# A minibinder and a SnoaL-like domain, one mutant at a time

The target was a SnoaL-like domain-containing protein from Actinomycetes: MSHARISEALRALVFEPEPGLDLQQILDRYYAPDYTHRSDGKTQQRDEFTEMVARIRGEVTEGTVTVLDEIRSGDTYAERHTFHITLKDGSTQHREVTIFGTFTEDGRFRHLSETGFSIDPDETGYTIGE

The starting design was a 65-residue minibinder: SEEARRLLEEYLRYKGTGGFNEIFAEEAIRRYLRADPRNAEYLRRFLRARTPEERVAVLREVLAQ

Computed backbone of the complex, before any changes:
């Protein structure tokens, strides 16, 4: 069974979107209709999450994501990654993010809960197995 | 100013959280400082800041003028 991956979703939504695809079409590939997203101690319903993604797409000019760790067990999913982005004003952001969540039966995300922090631009991250 | 106070309050809410709300709060401050040439030195210090505390200190000085 094919499962969504957070890194692939980020590339499709923000970093490497296919020209001409509607945002909802991309979201429907990776996220359930009743998806919820927890960040900053708050939980967003799918429509609130969609507005945040739209804002991110409007501000980010370049970016990459690098997976550090990824674990899947049944419907439970975890990914730890770093991302590097450039914003419209030319500034850059370097973040490490840890995400836990669950899949629907069809392999899309039902819920993701994330936490993260800034890292120095020269930091490559830490992989648990290394 | 009233806008600078609002920006500081928003930054204090999200500083250190690591998410996009922190990123957007920082971007709004850079835009505010960049809009007025009188803030050019504050902008330079904000860009060079390495910690949330240094960024807060810059905004507090802006509010004090």
């Amino acid at each position: 069974m094919s499962h969504a991956r957070i890194s692939e979703a980020l590339r499709a939504l923000v970093f490497e979107p296919e020209p001409g695809l509607d945002l909802q079409q991309i979201l429907d590939r990776y996220y359930a209709p009743d998806y919820t997203h927890r960040s900053d101690g708050k939980t967003q319903q799918r429509d609130e999450f969609t507005e945040m993604v739209a804002r991110i797409r409007g501000e980010v000019t370049e970016g990459t994501v690098t997976v550090l760790d990824e674990i899947r067990s049944g419907d439970t999913y975890a990914e730890r990654h770093t991302f590097h982005i450039t914003l419209k004003d030319g500034s850059t952001q370097h973040r490490e993010v840890t995400i836990f969540g669950t899949f629907t039966e069809d392999g899309r995300f039902r819920h993701l809960s994330e936490t993260g922090f800034s890292i120095d631009p020269d930091e490559t991250g830490y992989t648990i197995g290394e | 100013s009233e806008e600078a106070r609002r920006l500081l309050e928003e930054y204090l809410r999200y500083k250190g959280t690591g998410g996009f709300n922190e990123i957007f709060a920082e971007e709004a401050i850079r835009r505010y400082l960049r809009a007025d040439p009188r803030n050019a030195e504050y902008l330079r210090r904000f860009l060079r800041a390495r910690t949330p505390e240094e960024r807060v200190a810059v905004l507090r000085e802006v509010l004090a003028q």

The site had a helical side, with target M52, R55, I56 and E59, and a side built from strands, with F83, S91, Q93 and R95. Two target loops offered the acidic D40 and D89. The binder met this surface mainly through its second helix and the loop before it.

Every structure and binding change here came from computation on predicted interfaces, not from measurement. Each mutant was compared with the parent sequence, meaning the best design up to that point.

## Helix 2 and the target's D89 loop

The first mutant combined N21M, F24L and L47R, and predicted affinity rose. Binder position 21 traded a hydrogen bond with target D40 for packing against M52. The smaller L24 still touched target R55 and I56, but gave up M52 and E59. On helix 3, where leucine had no steady partner, R47 formed a salt bridge with target D89 and hydrogen bonds to its backbone and to S91. Credit could not be divided, and all three mutations entered the parent sequence.

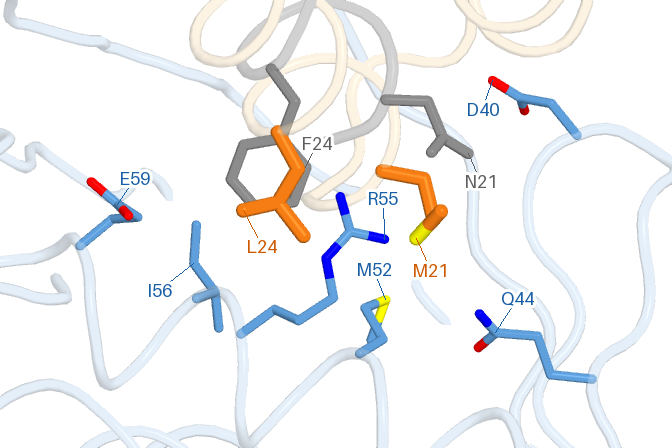
F24L and N21M near target D40, M52, R55 and I56, with old side chains in gray, new ones in orange and target residues in blue. Throughout, dashed lines are the polar contacts of just the one model drawn; the discussion ignores those that don't recur across predictions.

R30H, on helix 2, was predicted to weaken binding. Arginine had made a salt bridge with target D89 and a hydrogen bond to S91, whereas histidine managed only a hydrogen bond to D89. A shorter, mostly neutral side chain probably suited this acidic loop less well.

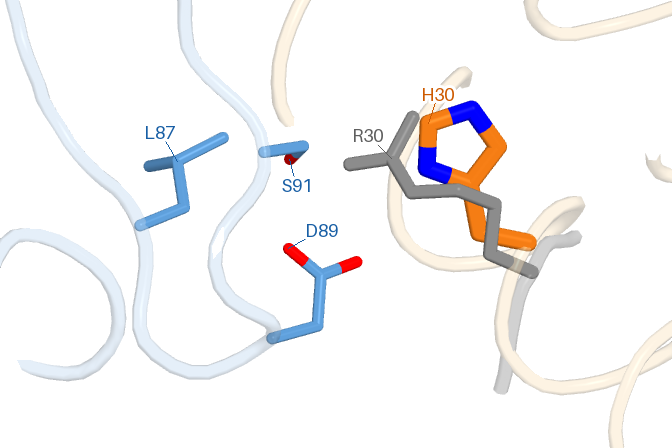
R30H beside target L87, D89 and S91.

Together, M21Q, R47M and L63A were inferior by the score. Q21 still rested against target M52, and position 63, on helix 4, had no lasting contact either way. M47, however, lost the links to target D89 and S91, making the missing charge a plausible cause.

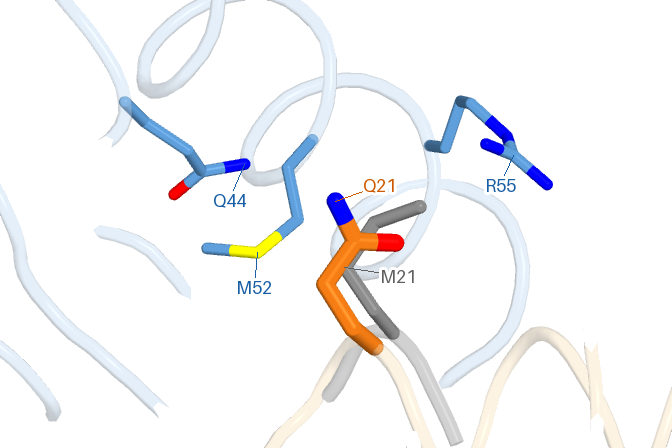
M21Q beside target Q44, M52 and R55.

## The start of helix 2 and the hydrophobic patch

F20P was predicted to strengthen binding. Phenylalanine had reached target L10, M52, I56 and F83. Proline touched only M52 and I56, but binder G19 gained a backbone hydrogen bond to target R95. Proline often fits the first turn of a helix, so backbone shape may have mattered more than bulk. P20 joined the parent sequence.

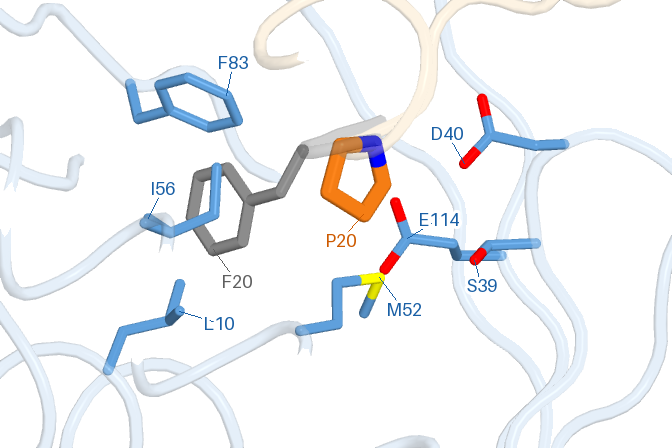
F20P among target L10, M52, I56 and F83.

With G18Q and L24Y, predicted affinity fell sharply. G18 had hydrogen-bonded to target R95 through its backbone, and L24 had lain against R55 and I56. The mutant could not be placed reliably, so crowding by either larger side chain remained a guess.

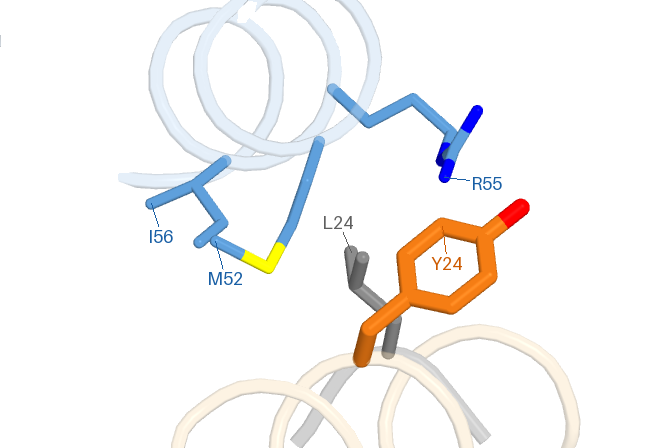
L24Y near target M52, R55 and I56.

The predicted effect of G18A, E22D and R47L was strongly negative. A18 kept the backbone bond to target R95 and added packing against G116 and F117, while D22 kept the salt bridge to R95. L47 let go of target D89 and S91. That loss had accompanied a smaller decline earlier, so the contacts did not fully explain this one.

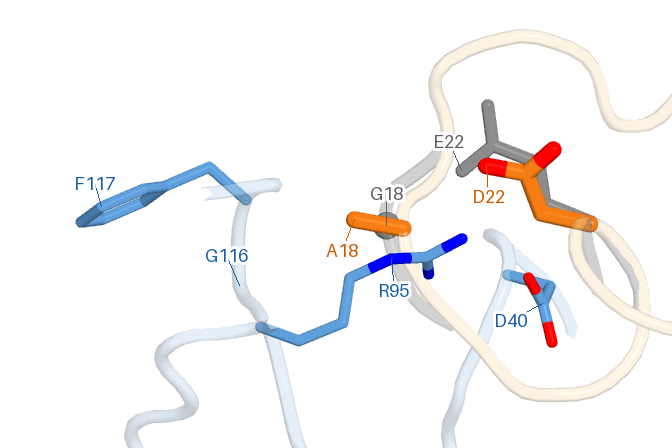
G18A and E22D near target R95, G116 and F117.

Pairing P20F with N39F diminished predicted binding. Binder loop position 39 stayed out of steady contact. F20 regained target L10 and F83, but binder T17 and G19 lost hydrogen bonds to target D40, and Y14 stopped packing against K42. As the earlier swap suggested, the ring might have gained its contacts at the neighboring loop's expense.

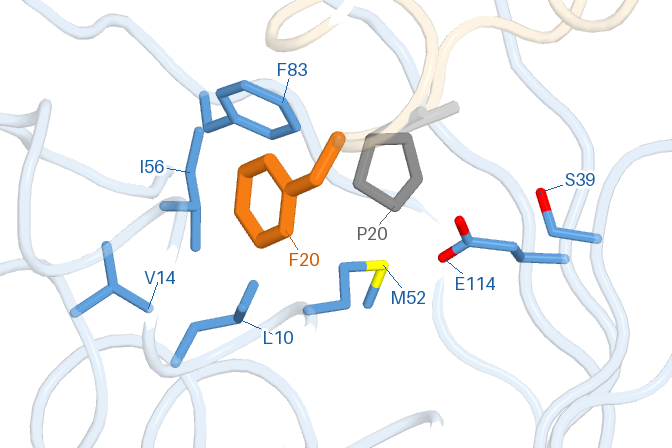
P20F among target L10, M52, I56 and F83.

P20T left predicted affinity about the same. Threonine touched target M52 and I56, as proline had, and added a backbone hydrogen bond to D40. Apparently another compact residue could serve, though the parent sequence kept proline.

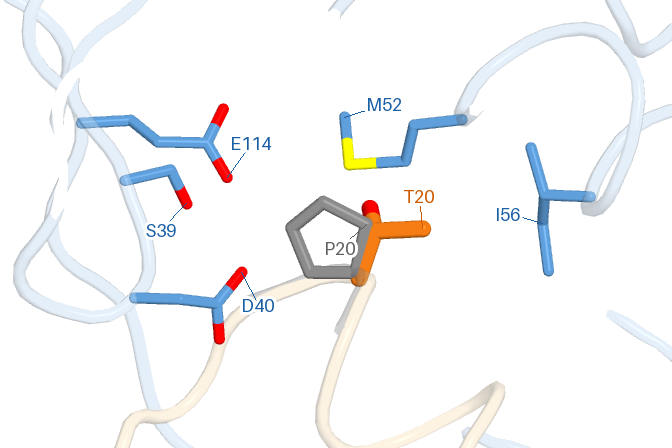
P20T near target D40, M52 and I56.

The mutant carrying P20Q, L24Q and E26Q was far inferior by the score. P20 and L24 had covered the patch around target I56, and E26 had hydrogen-bonded to Q93. No dependable arrangement emerged, perhaps because polar amides made poor partners for that greasy patch.

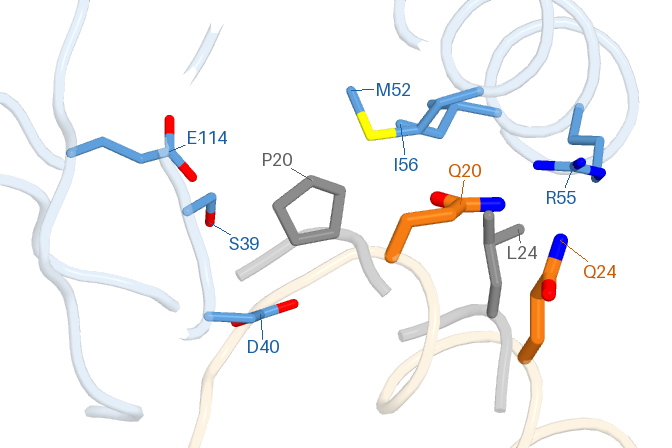
P20Q and L24Q near target M52, R55 and I56.

## The edges at D40 and D89

Y14D, on helix 1, was predicted to weaken binding greatly. Tyrosine had leaned on target D40 and K42 and hydrogen-bonded to K42. The mutant's placement was uncertain, but losing the ring and bringing a negative charge near D40 could both have hurt.

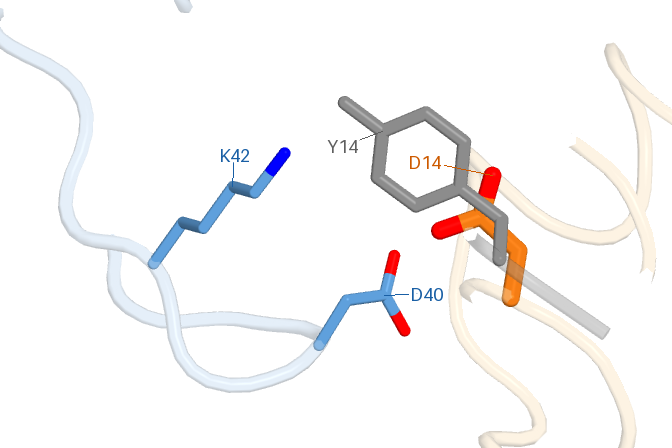
Y14D beside target D40 and K42.

Predicted affinity fell with R30Y. Tyrosine lay against target D89 and S91 without arginine's salt bridge or hydrogen bond, and binder R47 also lost its bond to S91. Taken with histidine, this suggested that position 30 benefited from a positive charge.

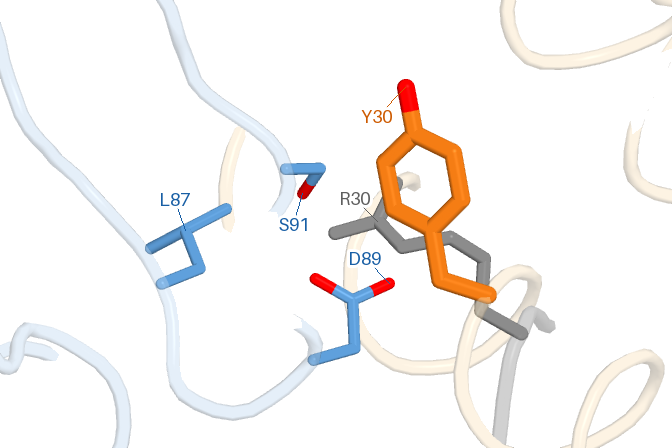
R30Y beside target L87, D89 and S91.

## The middle of helix 2

L24E had a large negative predicted effect. Leucine's contacts with target R55 and I56 gave way to a complex too uncertain to interpret. Glutamate might in principle have paired with R55, but the spot seemed to need nonpolar packing.

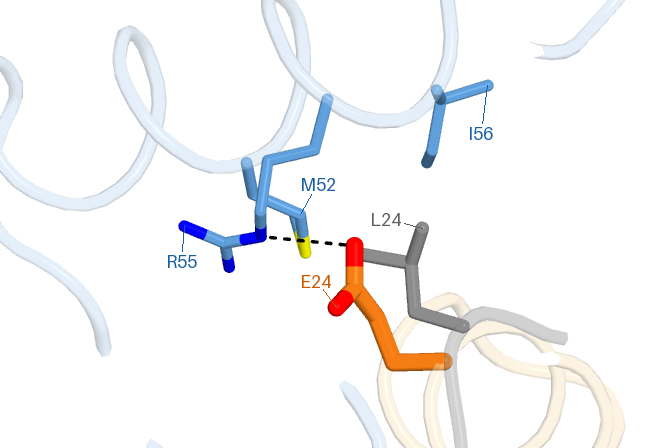
L24E near target M52, R55 and I56.

Combining Y14R, I23L and R31K sharply diminished predicted binding. In the parent sequence, Y14 had covered target D40 and K42, I23 had nestled among I56, F83, Q93 and R95, and R31 had formed a salt bridge with E59. Without a trustworthy model of the mutant, no single mutation could be blamed.

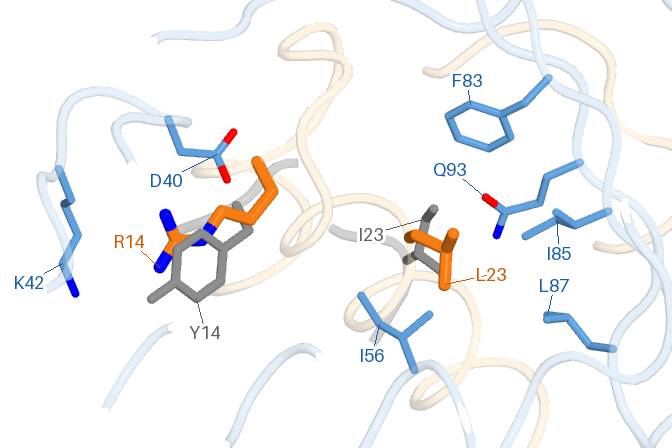
I23L and Y14R with target D40, K42, I56, F83 and Q93.

For P20I, M21G and I23A, predicted affinity dropped steeply. The original residues had together covered target M52, I56 and F83, and M21 had also held D40. The new binding geometry was unresolved. Glycine and alanine removed hydrophobic bulk, and glycine may have loosened the helix too.

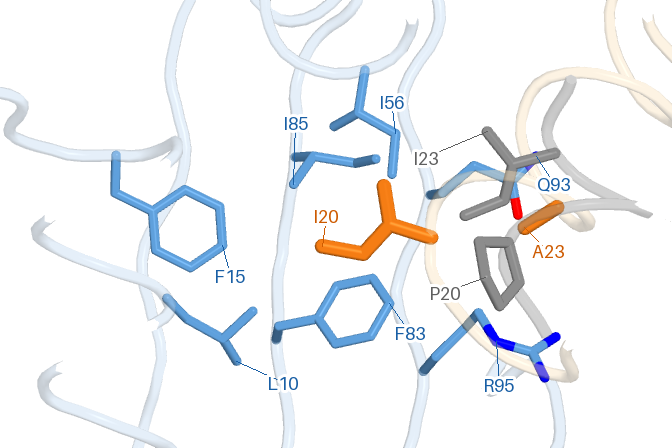
P20I and I23A among target I56, F83, Q93 and R95.

E22S with L24F proved far inferior by the score. E22 had paired with target R95 and L24 had touched R55 and I56, but their replacements could not be located with confidence. Since the starting design had accommodated F24, the missing salt bridge was a reasonable suspect, although the ring might also have fitted this parent sequence poorly.

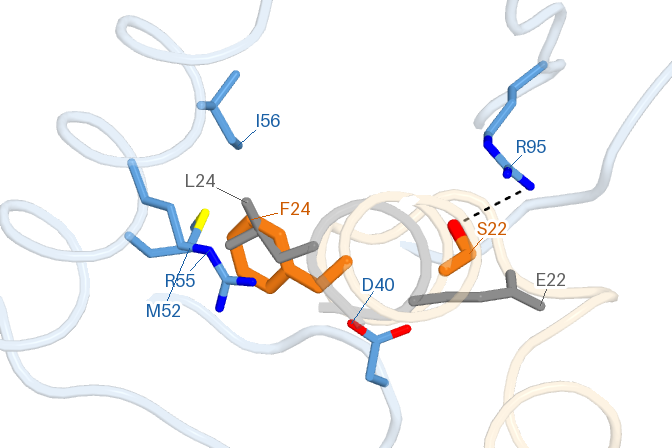
L24F and E22S near target R55, I56 and R95.

E27V and A28E were predicted to boost binding. V27 kept the packing against target E59 while removing a negative charge beside it. E28, replacing an alanine with no steady contact, formed a salt bridge with target R55, though it too sat near E59. Either mutation could have improved the charge match, and both were kept.

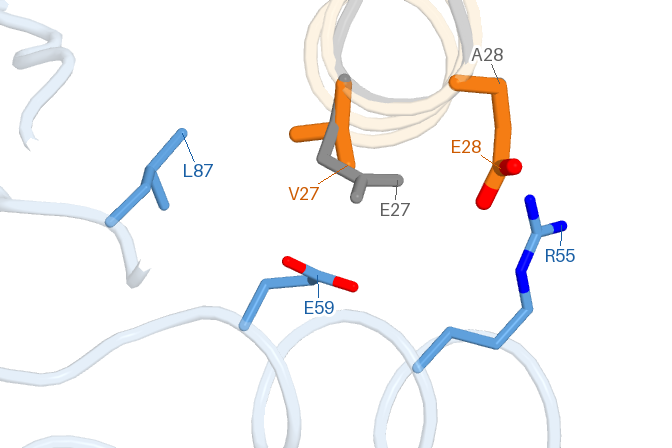
E27V and A28E near target R55, E59 and L87.

## The whole interface

That mutant was the best design overall, far superior to the start by the score, and carried F20P, N21M, F24L, E27V, A28E and L47R: SEEARRLLEEYLRYKGTGGPMEILAEVEIRRYLRADPRNAEYLRRFRRARTPEERVAVLREVLAQ

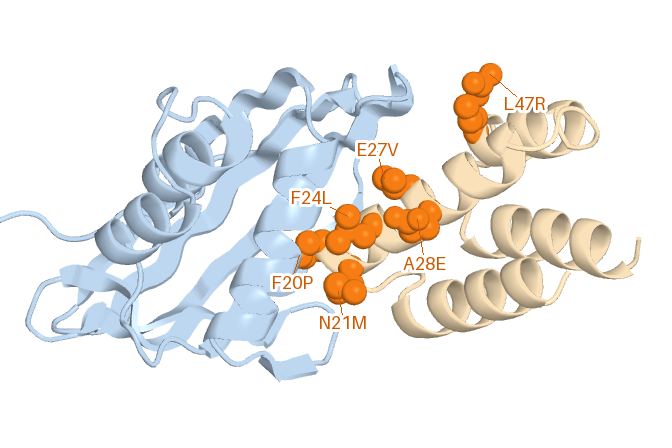
The final complex, with the target in pale blue, the binder in pale orange and side chains that differ from the start as orange spheres.

The predictions favored a hydrophobic center on binder helix 2, with M21, I23 and L24 covering target M52, I56 and F83. Position 20 did best with a compact proline or threonine. Nearby, the aromatic Y14 rested on target D40 and K42, while the loop of T17, G18 and G19 hydrogen-bonded to D40 and R95.

Around that center, the favored design matched charges: binder E22 with target R95, E28 with R55, R30 with D89 and R31 with E59, alongside a neutral V27. Both mutants that replaced R47 fared worse, but it was never changed alone and showed no steady contact in the final model.

The predictions most clearly disfavored an acid at binder position 14 or 24, phenylalanine at 20, and histidine or tyrosine at 30. Changes to G18, E22 and I23 also looked risky, though that evidence came only from combined mutations.